Engineer: The target is a DUF302 domain-containing protein: MRGRGCKGMDKPFVVYEVPANPDIAVDQLTSVITSRKLVQYLVVNHRRDMTDNGVVDPPWAYTVIFGNPGAGAKFMATSPRVVSDLPVRIGIHGDAHRSVLVYHRMEHLLGLHDERLLVAGKAVDQLVEDLCQTVGGQVLEDELQ

The starting minibinder is: SDLTPKELLEFMIKLVSKQLEEAKKEGGSEKLIKLLEKFKERLEKLLNSKKPATYDEVEKVHDDFAYDYFFGIEPKDASEAQLNMLHDIGKALN

Backbone model:
């Protein structure tokens, strides 16, 4: 018999590997986000920003910030404080050969604010899983300890 | 929760039936009514199956509904009662 209730809460992060460098991975991800008619709010280019501020050998990394305003409205009507953790953010980091896509499991994160949002967080996780898999991502079950 | 899959299905069908009745009475959107009908129909199919449903099968039906609700129903057509139903079912699944 399956143990219920704590599956998503034990792994607060979801990690995917994509066989493309971060510049390619971010372009693929943002293209899929747009094709799914999600709203892309911001892409933070960490390497560029760090280089501009004098960092030598900065990481090759992005943060992609996107969402669905209609879904967000329902989440915030339930618990306004979730605004601190919305919209969804996917981090991308890697090298010339591969990228790692990482995000905070939304069942876990939204559930920390309000248990009524556990199911909403799970729904968002299904959406993000589809995005990551569409860009060729393979989940890394044990990447983070 | 201590509910068996059968008891869980019966509980869920009761809640969905109430929300479906309220949506029809209040003139809820056609999309919402169809989604609630699909949810109820899938739950009834599991309840009436010759093989006893598993928790995973019940959870999948719930998760599919939640996904379609949160991403497919416009905010003006959503209500606190529907969100409370989703919460109550989620709690029972855990």
């Amino acid at each position: 018999m399956r143990g219920r209730g704590c599956k998503g809460m034990d792994k607060p992060f979801v990690v995917y590997e994509v066989p493309a460098n971060p510049d390619i991975a971010v372009d693929q991800l943002t293209s899929v986000i747009t094709s799914r008619k999600l709203v892309q709010y911001l892409v933070v280019n960490h390497r560029r920003d760090m280089t501009d501020n004098g960092v030598v050998d900065p990481p090759w990394a992005y943060t992609v910030i996107f969402g669905n305003p209609g879904a967000g409205a329902k989440f915030m009507a339930t618990s306004p404080r979730v605004v601190s953790d919305l919209p969804v953010r996917i981090g991308i980091h890697g090298d010339a050969h591969r990228s790692v896509l990482v995000y905070h499991r939304m069942e876990h994160l939204l559930g920390l604010h309000d248990e009524r949002l556990l199911v909403a967080g799970k729904a968002v996780d299904q959406l993000v899983e589809d995005l990551c898999q569409t860009v060729g991502g393979q989940v890394l079950e044990d990447e983070l300890q | 929760s201590d509910l068996t899959p059968k008891e869980l299905l019966e509980f869920m069908i009761k809640l969905v039936s109430k929300q479906l009745e309220e949506a029809k009475k209040e003139g809820g959107s056609e999309k919402l009514i169809k989604l609630l009908e699909k949810f109820k129909e899938r739950l009834e199919k599991l309840l009436n199956s010759k093989k006893p449903a598993t928790y995973d099968e019940v959870e999948k039906v719930h998760d599919d509904f939640a996904y379609d609700y949160f991403f497919g129903i416009e905010p003006k057509d959503a209500s606190e009662a529907q969100l409370n139903m989703l919460h109550d079912i989620g709690k029972a699944l855990n």

Analyst: All structures and outcomes here are predicted rather than measured, so real binding may differ.

Engineer: What do the binder swaps Y67T, K91L and L93N do? Tyr67, on helix 3, lies against the target's Ala123, Gln126 and Leu127. Lys91 grazes target Glu115, and Leu93 has no lasting contact.

Analyst: The modelled interaction gets weaker. Thr67 hydrogen-bonds to target Gln126, and Asn93 forms a backbone hydrogen bond with target Arg4. Threonine may be too short to reach Ala123, though the swaps aren't separated.

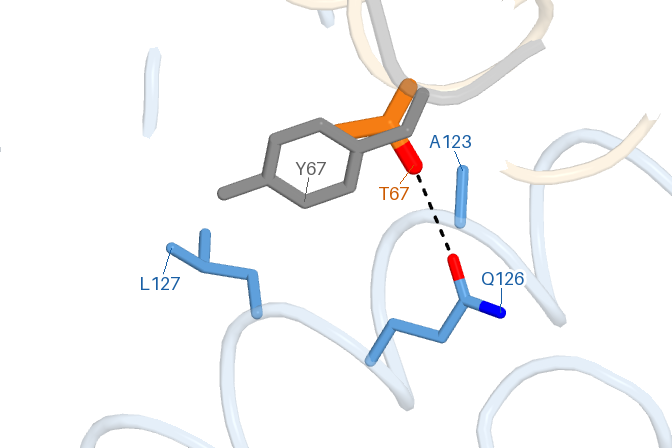
Y67T beside target Ala123, Gln126 and Leu127, with the old side chain gray, the new one orange and target residues blue. Dashes in these pictures mark polar contacts in a single prediction; the text goes by what most predictions agree on, which may be fewer bonds.

Engineer: And Y67D alone, replacing that same tyrosine?

Analyst: This variant is far less likely to bind, by the model, which cannot place it reliably. A negative charge may be poorly tolerated beside the target's nonpolar Ala123 and Leu127.

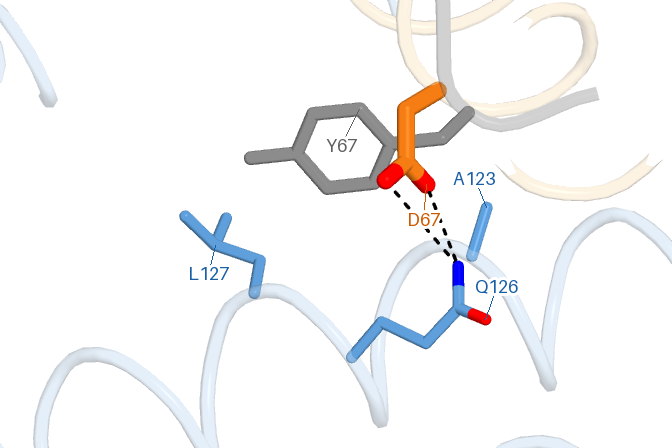
Y67D with target Ala123, Gln126 and Leu127.

Engineer: What about Y69W? The binder's Tyr69 rests against target Lys74.

Analyst: The modelled interaction gets much weaker. Trp69 only brushes Lys74, binder Pro75 shifts from target Gly70 and Ala73 to Lys74, and binder Tyr67 leaves target Ala123. The larger ring probably disturbs its neighbors' fit.

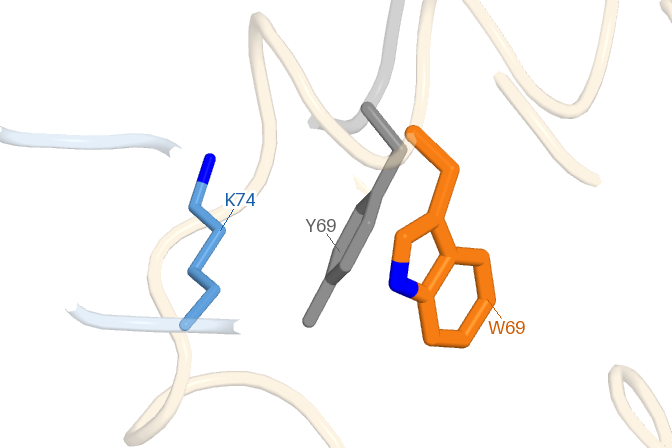
Y69W with target Lys74.

Engineer: How about E59Q, Y67S and H87D? Besides Tyr67's packing, these involve Glu59's salt bridges to target Arg2 and Lys122, and His87's contact with target Glu115 and Arg116.

Analyst: Binding becomes less likely, by the model. Gln59 loses both bridges, Ser67 hardly reaches target Ala123, and Asp87 keeps only Arg116. Those losses seem to outweigh new polar contacts elsewhere.

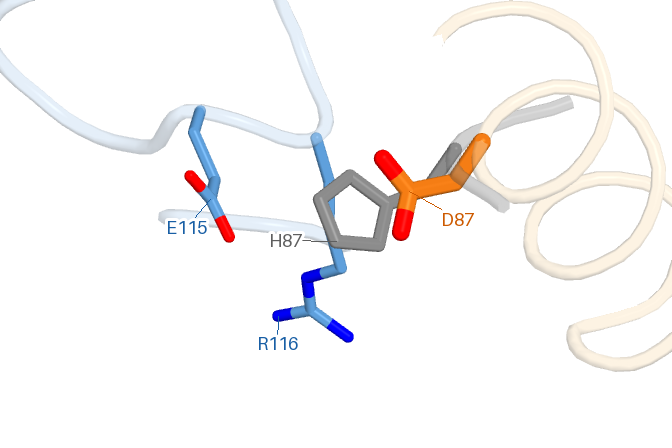
H87D with target Glu115 and Arg116.

Engineer: And Y55D, E59D and D63E, along helix 3? Tyr55 touches target Met1, Glu59 has those bridges, and Asp63 pairs with target Lys122.

Analyst: The modelled interaction is about unchanged, so the start remains the template. Asp55 meets target Arg2, Asp59 disengages, and Glu63 touches Lys122 without a salt bridge. New packing of binder Ala66 against target Val119 may compensate.

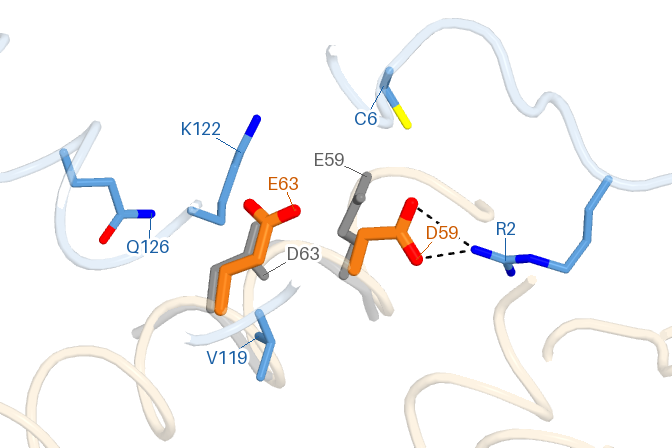
D63E and E59D with target Arg2, Lys122 and Gln126.

Engineer: What does Q82V do? Gln82, on binder helix 4, has no stable target contact.

Analyst: The modelled interaction gets stronger, and this becomes the template. Val82 doesn't engage the target either, so contacts don't explain the gain.

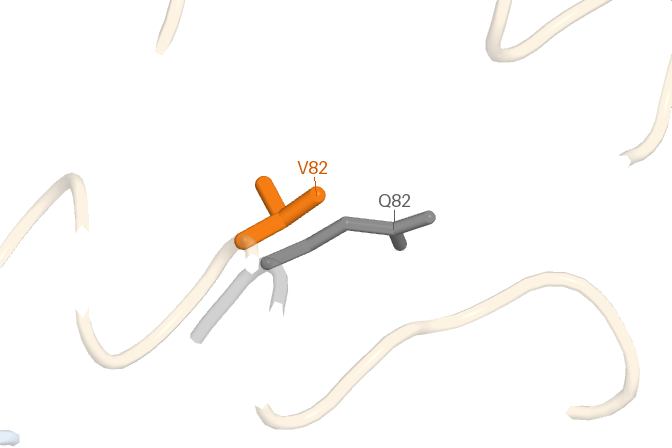
Q82V, with no target residue close enough to draw.

Engineer: Then D63N, F70T and L83K? Asp63 bridges to target Lys122, and Leu83 touches target Thr78. Phe70 sits against the target's Lys74, Phe75, Val119 and Ala120, with a backbone hydrogen bond to Lys74.

Analyst: It is about as likely to bind, by the model, and the template stays. Thr70 keeps the backbone bond and contacts target Phe75 and Ala123. Asn63 loses the bridge, while Lys83 hydrogen-bonds to Thr78 but nears the target's like-charged Arg116. Gains and losses may cancel.

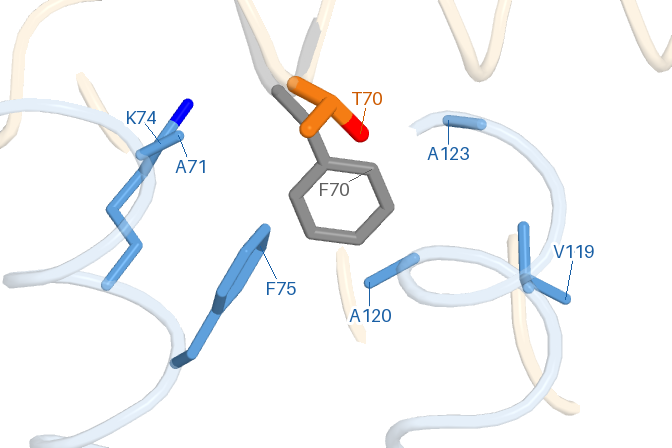
F70T with target Lys74, Phe75, Val119, Ala120 and Ala123.

Engineer: What about L8V, Y67Q and G90S? Of the old residues, only Tyr67 engages the target, at Ala123, Gln126 and Leu127.

Analyst: This variant is more likely to bind, by the model, and all three swaps enter the template. Gln67 lies against Ala123 and hydrogen-bonds to its backbone. Binder Asp63 gains a hydrogen bond to Gln126, and binder Leu83 reaches target Arg116. Glutamine's neutral amide and longer reach may suit this spot better than threonine, serine or aspartate, though Val8 and Ser90 could contribute without contacting the target.

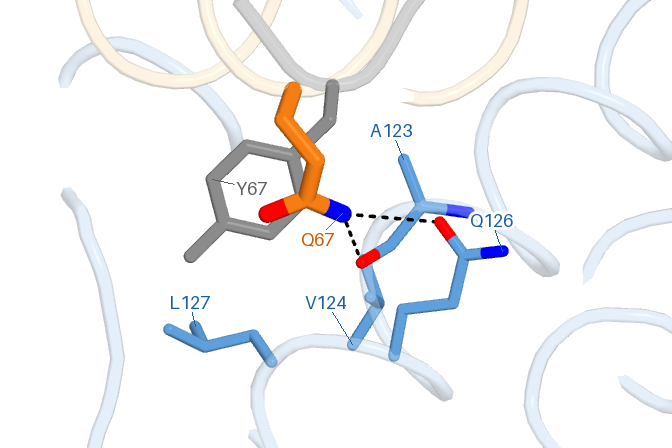
Y67Q with target Ala123, Val124, Gln126 and Leu127.

Engineer: And E57Q, E80D and L86M? Glu57 has no regular partner, Glu80 bridges to target Arg116, and Leu86 touches target Val119.

Analyst: The modelled interaction strengthens, making this the template. Met86 stays on Val119, Gln57 and Asp80 make no lasting contact, and binder Glu59 gains a bridge to target Arg4. Flexible methionine may fit better, but no single swap can take the credit.

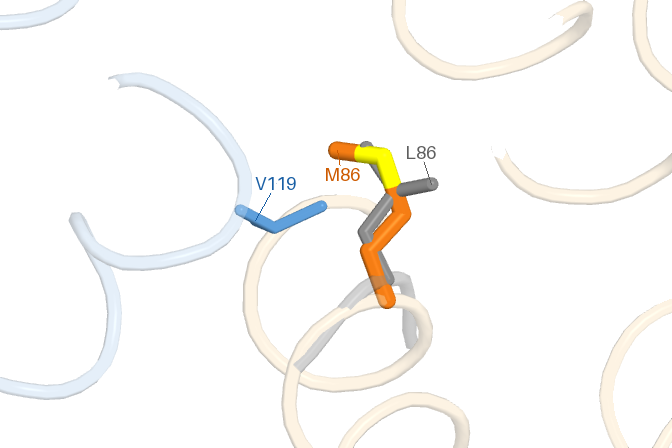
L86M with target Val119.

Engineer: How do S1Y, D63L and N84D fare? Ser1 grazes target Arg2, Asp63 bonds with target Lys122 and Gln126, and Asn84 hydrogen-bonds to target Arg116.

Analyst: They weaken the modelled interaction. Leu63 touches Lys122 but cannot make aspartate's polar bonds, Asp84 only skims Arg116, and Tyr1 has no partner. Binder Gln67 also leaves target Ala123. The thinner polar network is a plausible cause.

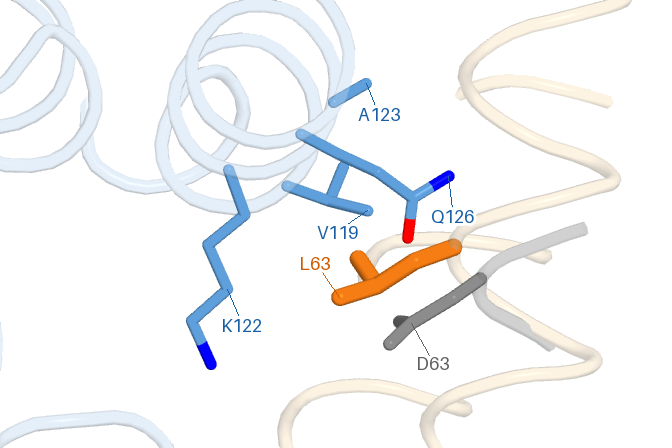
D63L with target Val119, Lys122, Ala123 and Gln126.

Engineer: What of D56N, F70W and P75F? Asp56 bridges to target Arg4, Phe70 covers target Phe75, Val119 and Ala120, and the loop's Pro75 meets target Gly70 and Ala73.

Analyst: By the model, binding is less likely. Trp70 adds packing against target Lys74 and Leu117 but leaves Val119, and the binder's new Phe75 touches target Ala73, Lys74 and Ala77. The extra bulk apparently doesn't repay losing Asp56's bridge and binder Asn84's bond to target Arg116.

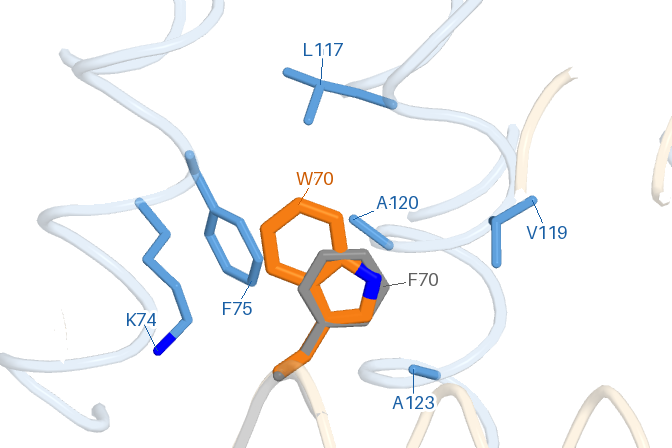
F70W with target Lys74, Phe75, Leu117, Val119 and Ala120.

Engineer: And F70L, E74D and L83W? Phe70 covers that same patch, binder Glu74 brushes target Lys74, and Leu83 rests on target Thr78 and Arg116.

Analyst: The modelled interaction becomes far weaker. Leu70 loses target Val119, and Asp74 has no stable contact. Trp83 bonds to Arg116's backbone and reaches target Lys74, Phe75, Leu117 and Ala120, perhaps competing with Leu70 for space.

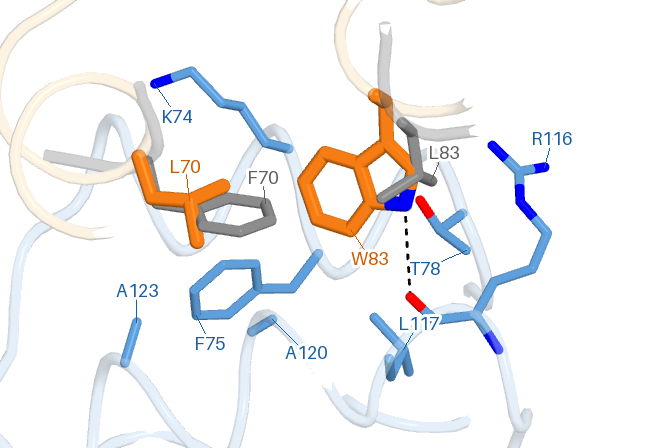
F70L and L83W with target Lys74, Phe75, Thr78, Arg116 and Ala120.

Engineer: What about D2N? Asp2, near the binder's amino terminus, has no regular target partner.

Analyst: The modelled interaction holds about level, and the swap isn't kept. Asn2 is likewise unengaged, and binder Asn94's added contact with target Gly5 seems to matter little.

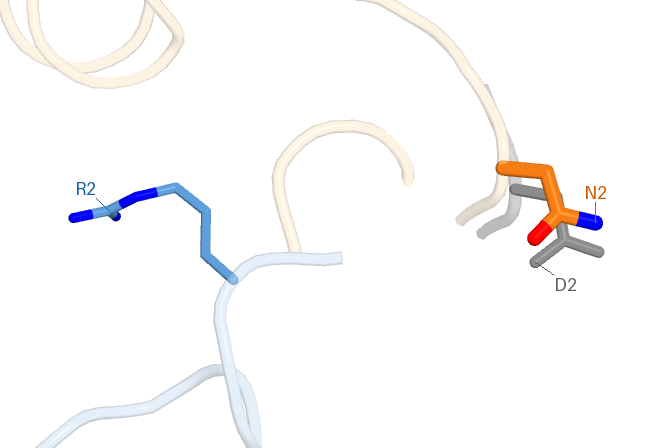
D2N with target Arg2.

Engineer: And P75L, where the binder's proline meets target Gly70 and Ala73?

Analyst: Binding is about equally likely, by the model, so the template keeps proline. Leu75 retains Ala73 and trades Gly70 for target Lys74, apparently an even exchange.

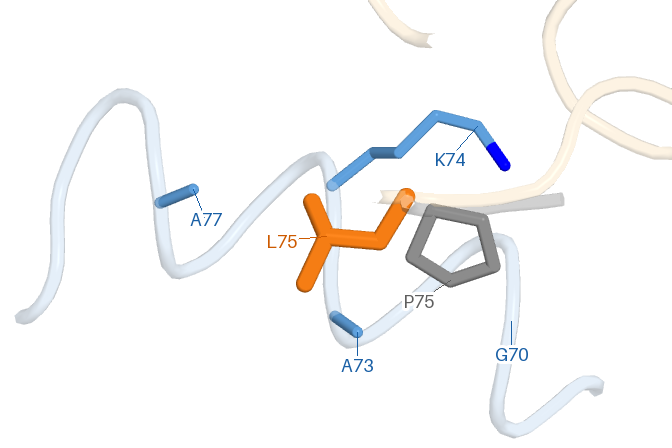
P75L with target Gly70, Ala73, Lys74 and Ala77.

Engineer: What does F70L do alone, replacing the ring against target Phe75, Val119 and Ala120?

Analyst: The modelled interaction gets much weaker. Leu70 keeps the backbone bond to target Lys74 but packs only against Ala120, suggesting it fills this patch poorly. Size alone can't explain that, since smaller threonine was tolerated alongside other swaps in an earlier template.

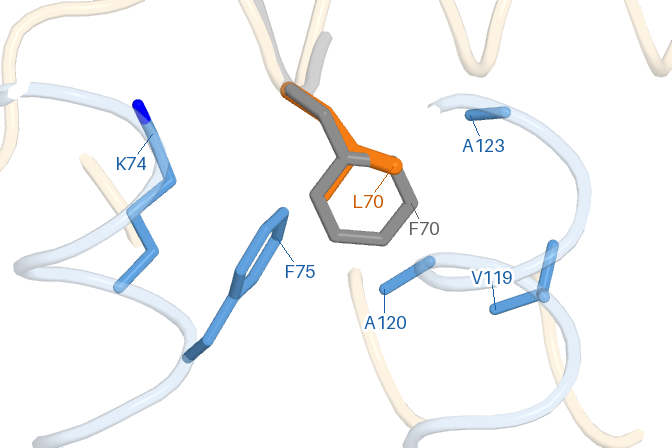
F70L with target Lys74, Phe75, Val119 and Ala120.

Engineer: How about D56Y, E59Y and I73L? Asp56 and Glu59 bridge to target Arg4, Glu59 also to target Lys122, and Ile73 has a backbone bond to target Lys74.

Analyst: That variant is less likely to bind, by the model. Leu73 preserves the backbone bond, but Tyr56 disengages and Tyr59 merely leans on Arg4. Losing the charge pairs probably contributes.

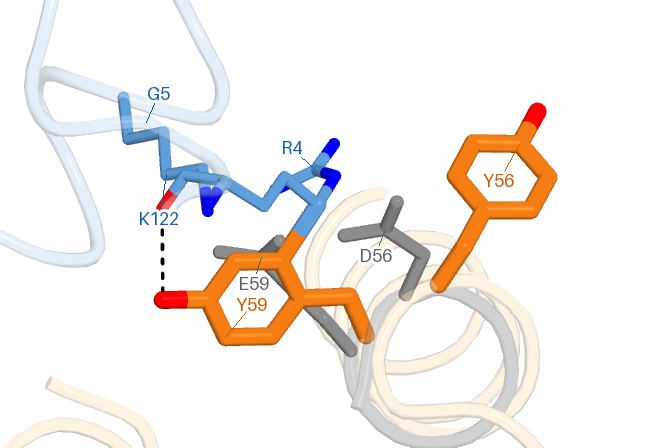
E59Y and D56Y with target Arg4, Gly5 and Lys122.

Engineer: Which design comes out best?

Analyst: The template carrying L8V, E57Q, Y67Q, E80D, Q82V, L86M and G90S. Its interface is confidently predicted, and its modelled interaction is far stronger than the start's: SDLTPKEVLEFMIKLVSKQLEEAKKEGGSEKLIKLLEKFKERLEKLLNSKKPATYDQVEKVHDDFAQDYFFGIEPKDASDAVLNMMHDISKALN

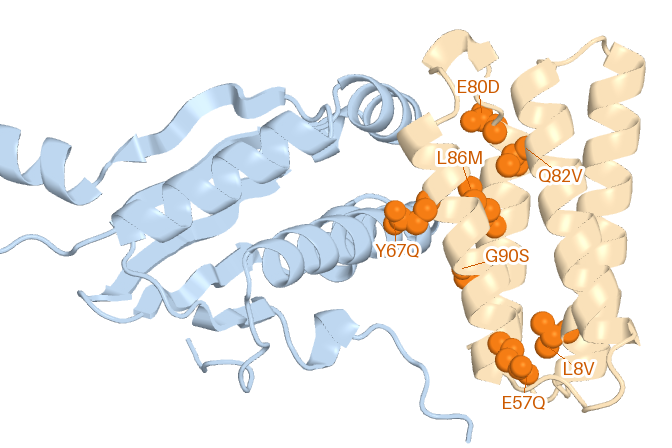
The final complex, with the target pale blue, the binder pale orange and side chains that differ from the start as orange spheres.

Engineer: What does this target want from a binder?

Analyst: The predictions favor a nonpolar center, with binder Phe70 against target Phe75, Val119 and Ala120. Binder Phe71, never varied, covers target Asn68, Ala71, Ala123, Val124 and Leu127, while backbone bonds from binder positions 70 and 73 hold target Lys74.

Around that center, they favor acidic binder residues at 56, 59 and 63 facing target Arg4 and Lys122, and glutamine at 67 reaching target Ala123 and Gln126. On binder helix 4, Leu83, Asn84 and His87 meet target Arg116, and Met86 covers Val119. These preferences come mostly from combined swaps and are less certain.

The clearest things to avoid in the binder, by the model, are aspartate at 67, tryptophan at 69 and leucine at 70.